Researcher: The target is a bacterial haloacid dehalogenase.

Target sequence: MAMFSEVKAIYFDLDDTLCGYWDAAKRALAETWEVVPVPGFTPEQLHEAWVEAFRIFADTLKTSHWYEIYLSQGSVTRTQLMREALLRLDIDDAHLAWQLSDEYGHRRAQYLSLFEGARELLDELKPNYVLGVITNGPADIQREELRDLGIEGVFDHFFIEGEMGEGKPEPRVMARATQAAGCAPHEILMVGNSYRHDIIPAMDAGWRTCWIRRDSDVPPTSRTGKVETRPEDGPVPDATIGHLDELRELLGIHTQLAP

Starting minibinder: GKEKIEKLAQYVIYLFILFAVISSDSGDNSEKMKKLEKEIKKAIKEIKKELKNDDYDEEDKEVLEELLDMAEFLLEIVEAKQKKR

Structure prediction before any mutation:
Amino acid sequence: MAMFSEVKAIYFDLDDTLCGYWDAAKRALAETWEVVPVPGFTPEQLHEAWVEAFRIFADTLKTSHWYEIYLSQGSVTRTQLMREALLRLDIDDAHLAWQLSDEYGHRRAQYLSLFEGARELLDELKPNYVLGVITNGPADIQREELRDLGIEGVFDHFFIEGEMGEGKPEPRVMARATQAAGCAPHEILMVGNSYRHDIIPAMDAGWRTCWIRRDSDVPPTSRTGKVETRPEDGPVPDATIGHLDELRELLGIHTQLAP
Amino acid sequence: GKEKIEKLAQYVIYLFILFAVISSDSGDNSEKMKKLEKEIKKAIKEIKKELKNDDYDEEDKEVLEELLDMAEFLLEIVEAKQKKR
Repeated sequence: MAMFSEVKAIYFDLDDTLCGYWDAAKRALAETWEVVPVPGFTPEQLHEAWVEAFRIFADTLKTSHWYEIYLSQGSVTRTQLMREALLRLDIDDAHLAWQLSDEYGHRRAQYLSLFEGARELLDELKPNYVLGVITNGPADIQREELRDLGIEGVFDHFFIEGEMGEGKPEPRVMARATQAAGCAPHEILMVGNSYRHDIIPAMDAGWRTCWIRRDSDVPPTSRTGKVETRPEDGPVPDATIGHLDELRELLGIHTQLAP
Repeated sequence: GKEKIEKLAQYVIYLFILFAVISSDSGDNSEKMKKLEKEIKKAIKEIKKELKNDDYDEEDKEVLEELLDMAEFLLEIVEAKQKKR
């Protein structure tokens, strides 16, 4: 009997679960530094300033006046982040910040793509499962990603931080998703790449859990260059996989490949 | 007091959201941007007035300084967009 044979609803994280967000972002940043000139500074200096600005932004966002703007208008706070990076280099130029942000955002959206096998898996699951997305991030950017990836129509439910006003790991997020699923918590599967934001809160909600880990899942702000690890004494997810295709066996479904 | 600072914060946040809404419209936005510019300038003036209030402690002044920085940043962006040819 398959590990997840009782599952009736599947919730997916979006960024770095279904699509290669950080790969797109890293490429977009590198190209942006090359194509929008900032006299007196190398791409490496710009990147370092951006990484430090991002770390501060991430640490302080939820307690700042920027959070309410971030929830609905991630493109605006993306510009503020570029401004903070420039200020670290003693450049006080709001227009340049906007040019960098616009270039970066356009390129990131252009390079964002689904991970191999993701679309095929979602199409196979759709007739038999309630499908949903639980994702953190700004409403404008998250909805744009879903549309551009061509997967918005696959899902029955959307739980987006920017639309809800709060995100994972807040318990209310999983509680809303549980109610929407229309089945028991133990019949709900969470598939996500974040132990802290996907796996732990799903376990706390009584859901089944599948942690997807890829060696490439390393943000540009990483101090270690290492993919997230589970604390030794932390709860163990029901499954850990490296590729979405592994989910089929766990669900007890079989792929029909055309010869 | 703190109620006034909170109202100014909500107003500055509103102006950013209004900017984003206006900017997402593919049509000619010049009249809406001019109105937005005027509202930002009003917010800046009001924040500067409150910064002259000796009754605020250092924490309150820091919040007002942050709001002023945010509003002045938005003004620069709006002014830059209106100078396009």

Where do they meet?

Modeller: At a mostly helical site running from target H65 and W66 past Q73 and R83 to A94, H95 and W98. The binder faces it with helices 1 and 3. All structures and binding effects here are computed, with no experimental test.

Researcher: Each step modifies the parent, the best design so far. What do the binder replacements I13Y and E66H do?

Modeller: The pair is predicted to bind worse. In helix 1, Y13 meets target E68 and I69 as isoleucine did. In helix 3, H66 rests against target H65, which glutamate only grazed, while binder L67 loses that histidine. Neither replacement can be blamed alone.

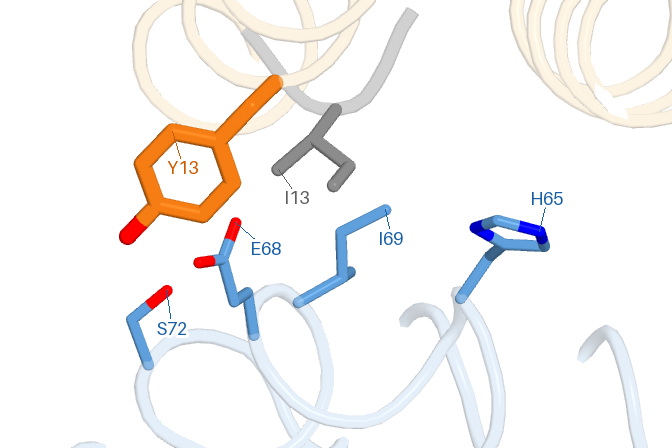
Binder I13Y, old side chain gray and new orange, with target H65, E68, I69 and S72 in blue. Dashes in these pictures mark polar contacts in a single prediction; only those that persist from model to model count as bonds in the text.

Researcher: What about V21K, A80I and K81A?

Modeller: This design is predicted to bind better and becomes the parent. In helix 3, I80 keeps alanine's contact with target H95 and adds A94. Position 21 has no lasting contact either way, and A81 gives up a faint touch on target W98. The larger nonpolar surface at 80 may help, though it isn't isolated.

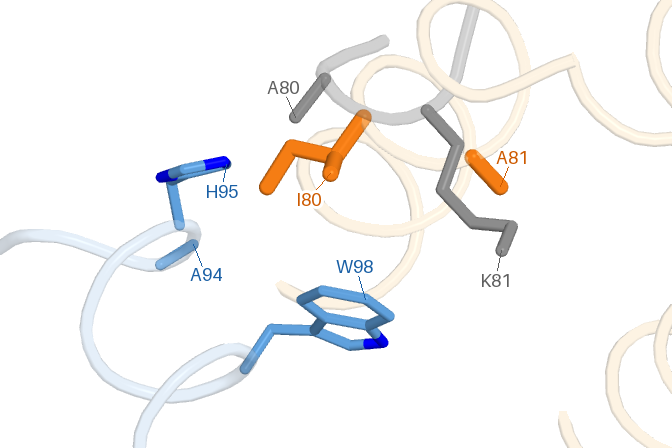
Binder A80I and K81A with target A94, H95 and W98.

Researcher: And F73V with I80N?

Modeller: Predicted binding is far worse. In helix 3, F73 lies against target T79, Q80, R83 and A94; valine gains W66 but loses the last two. N80 trades target A94 and H95 for W98. Reduced nonpolar coverage probably outweighs the contacts gained elsewhere.

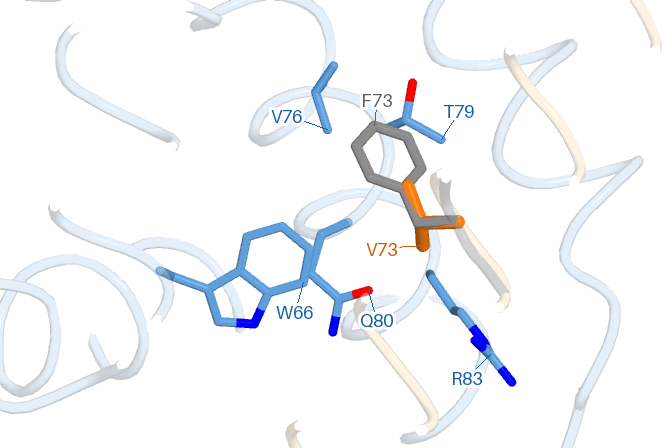
Binder F73V, with the old binder overlaid on the new pose, beside target W66, T79, Q80 and R83.

Researcher: How do I13A, D69R and K84R fare?

Modeller: Together they are predicted to bind worse. In helix 3, D69 forms a salt bridge with target R83, whereas R69 finds no stable partner, plausibly because like charges repel. A13 also loses target H65, while R84 meets target W98 as lysine did.

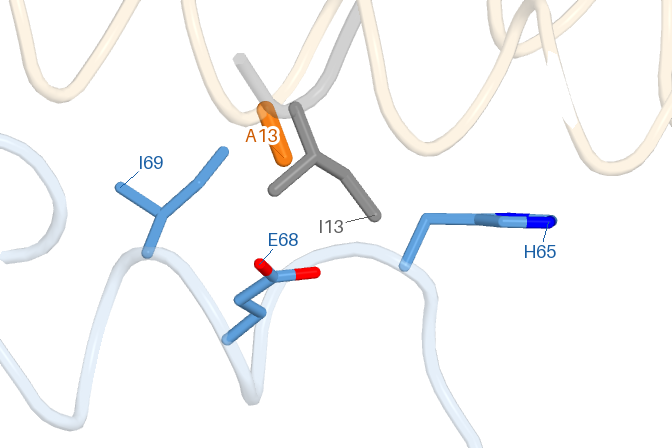
Binder I13A with target H65, E68 and I69.

Researcher: What happens with D69K and M70I?

Modeller: The design is predicted to bind far worse. In the parent, D69 pairs with target R83 and M70 sits against target H65 and W66. The variant cannot be placed reliably, so its contacts offer no explanation.

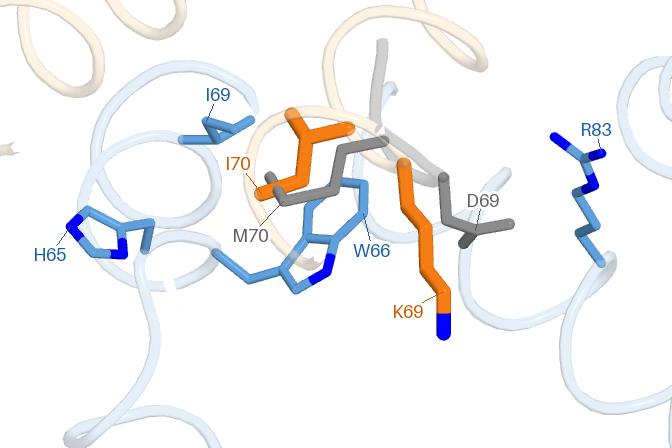
Binder M70I and D69K with target H65, W66, I69 and R83.

Researcher: And I77N alone?

Modeller: Much worse binding is predicted. This helix 3 residue goes from brushing target T79 to brushing W98, and such slight contacts don't explain the drop.

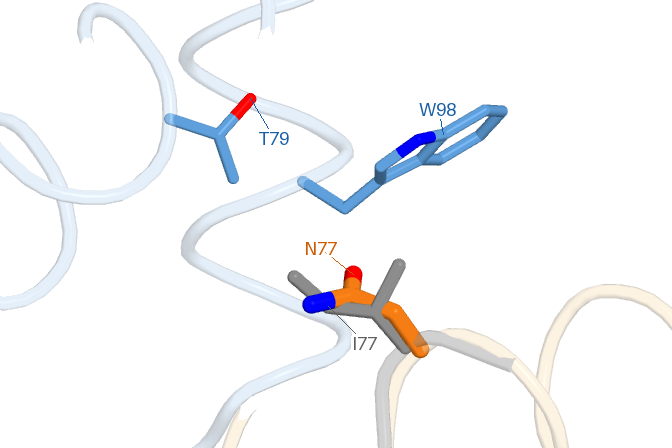
Binder I77N with target T79 and W98.

Researcher: What about I77L?

Modeller: Leucine is predicted to bind better and is carried forward. It still grazes target T79 and now also A94. Its different branching may fit more comfortably, but the contact evidence is thin.

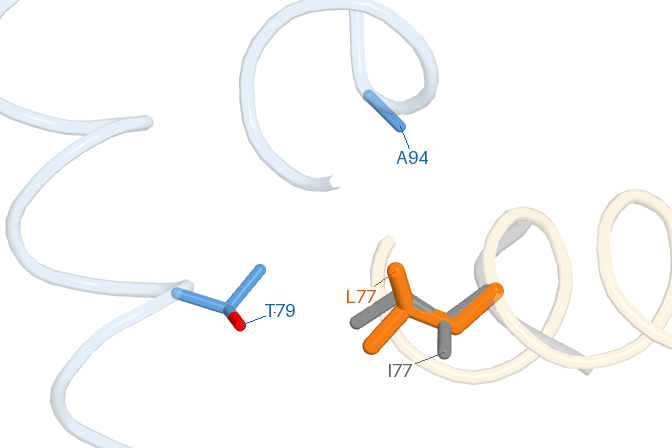
Binder I77L with target T79 and A94.

Researcher: What comes of F16L with D69Y?

Modeller: They make predicted binding far worse. In helix 1, F16 spans target W66, I69 and V76, while the smaller leucine reaches only I69. Y69 swaps the salt bridge for packing against target W66 and R83 and a hydrogen bond to E84. Binder E76 pairs with target R83 instead, apparently without making up the losses.

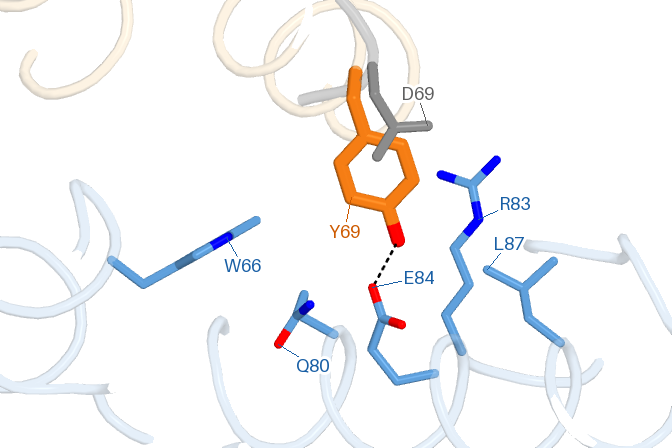
Binder D69Y with target W66, R83 and E84.

Researcher: And A20Y?

Modeller: It is predicted to bind far worse. In helix 1, alanine touches target Q73, and tyrosine adds V76. The extra contact doesn't explain a loss, though the ring may be too bulky here.

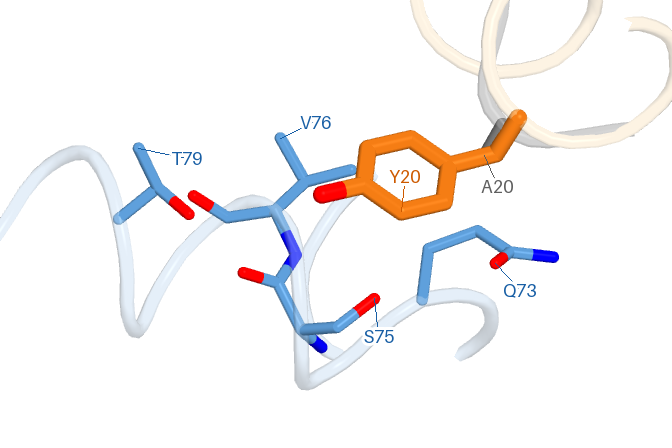
Binder A20Y with target Q73, S75, V76 and T79.

Researcher: What does L77S do?

Modeller: Predicted binding is about unchanged, and the parent keeps leucine. Serine exchanges light touches on target T79 and A94 for packing and a hydrogen bond with W98, which may be an even trade.

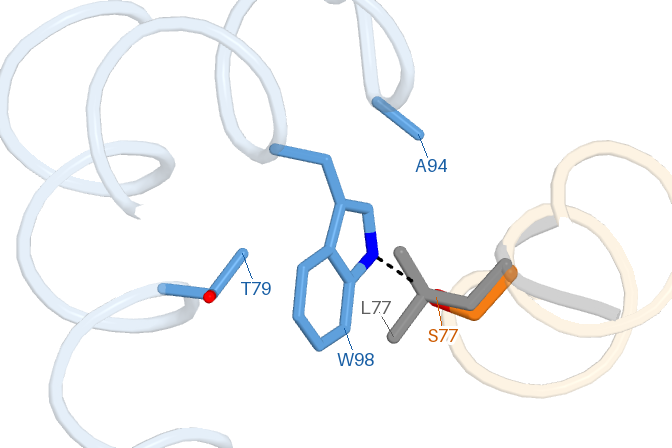
Binder L77S with target T79, A94 and W98.

Researcher: How about A20M, E66D and I80L?

Modeller: That combination is predicted to bind much worse. M20 reaches target V76 as well as Q73, like tyrosine. The shorter D66 loses glutamate's hydrogen bond to target H65, while L80 retains target A94 and H95. Bulk at 20 and the missing bond are both plausible causes.

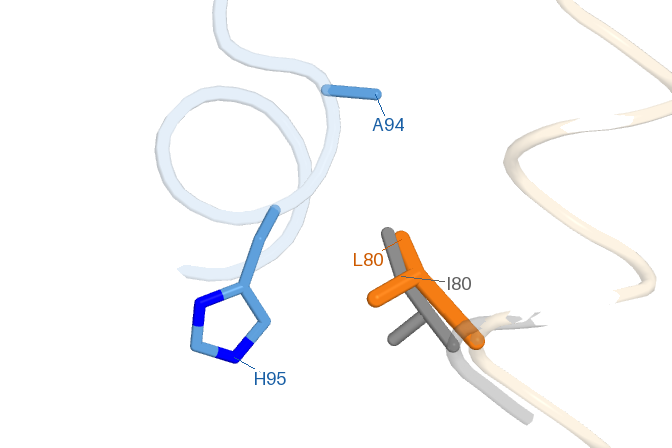
Binder I80L with target A94 and H95.

Researcher: And I13A with A20G?

Modeller: The result is predicted to bind better, making it the new parent. A13 keeps target I69 but releases H65 and E68, and G20 only skims target Q73 and V76. Meanwhile binder I17 gains target E68, I69 and S72, suggesting that smaller neighbours let it settle in. I13A also appeared in a losing combination, so its own effect is unclear.

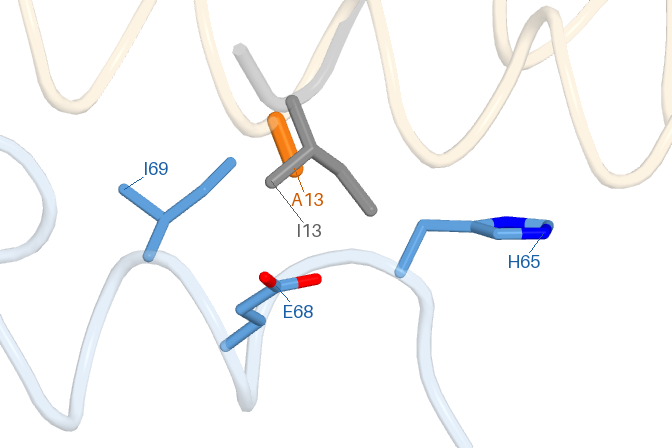
Binder I13A with target H65, E68 and I69.

Researcher: What follows from I17L and F19V?

Modeller: This step is predicted to make binding far worse. I17 covers target E68, I69, S72 and Q73, whereas leucine just grazes Q73. V19 loses a faint contact with target V76, and binder A13 leaves target I69. Isoleucine's shape probably matters, although F19V may contribute.

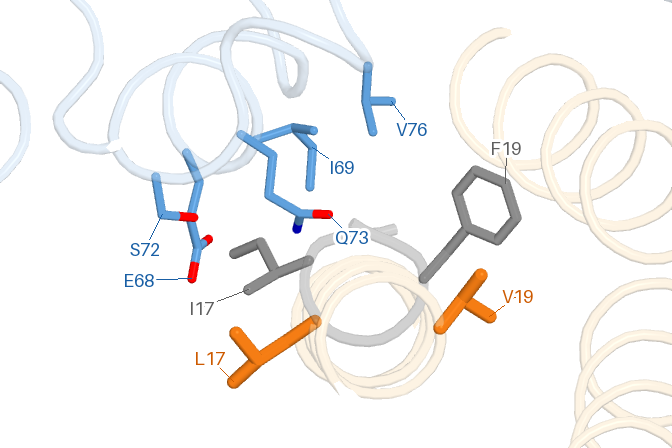
Binder I17L and F19V with target E68, I69, S72, Q73 and V76.

Researcher: And F73L?

Modeller: On its own, it is predicted to bind far worse. Leucine keeps target Q80 and gains W66, but loses R83 and A94. In helix 1, A13 and I17 both lose target I69, so the aromatic ring may help position the whole binder.

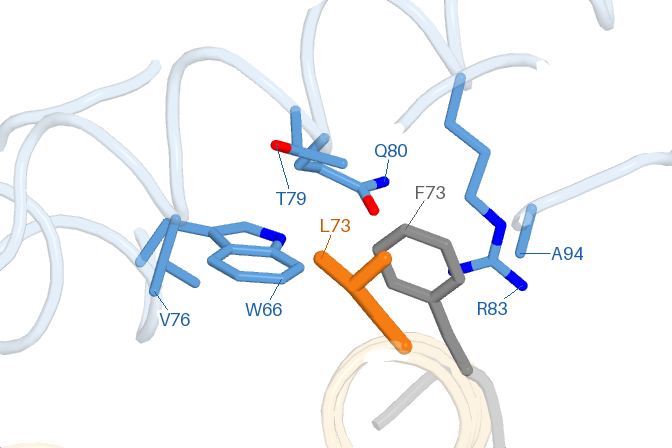
Binder F73L with target W66, Q80, R83 and A94.

Researcher: Which design is best overall?

Modeller: The one carrying I13A, A20G, V21K, I77L, A80I and K81A. It has a confidently modelled interface and is predicted to bind far better than the start.

Final sequence: GKEKIEKLAQYVAYLFILFGKISSDSGDNSEKMKKLEKEIKKAIKEIKKELKNDDYDEEDKEVLEELLDMAEFLLELVEIAQKKR

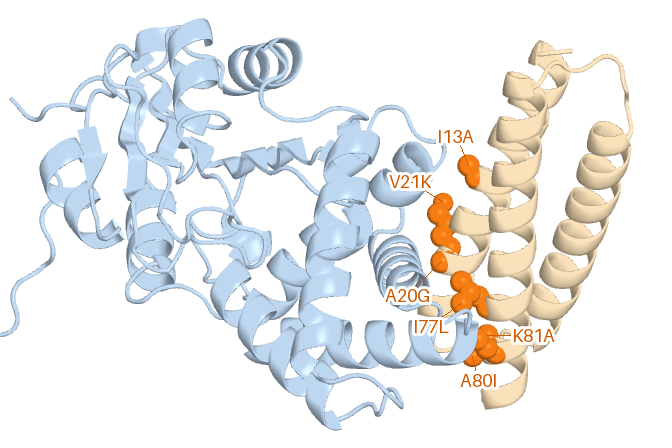
The final complex, target pale blue and binder pale orange, with side chains that differ from the start as orange spheres.

Researcher: What does this target want from a binder?

Modeller: On helix 1, the predictions favor aromatic F16 against target W66, I69 and V76, and branched I17 along target E68, I69, S72 and Q73, with small residues at 13 and 20.

On helix 3, they favor the F73 ring against target Q80, R83 and A94, nonpolar M70 on target H65 and W66, and I80 on target A94, H95 and W98. Acidic E66 and D69 complement target H65 and R83, respectively. Position 77 accepts leucine or serine.

They disfavor bulk at 20, smaller aliphatic residues at 73 and asparagine at 77. Positive charge at 69 and leucine at 16 or 17 also look unfavorable, though that evidence comes only from combined replacements.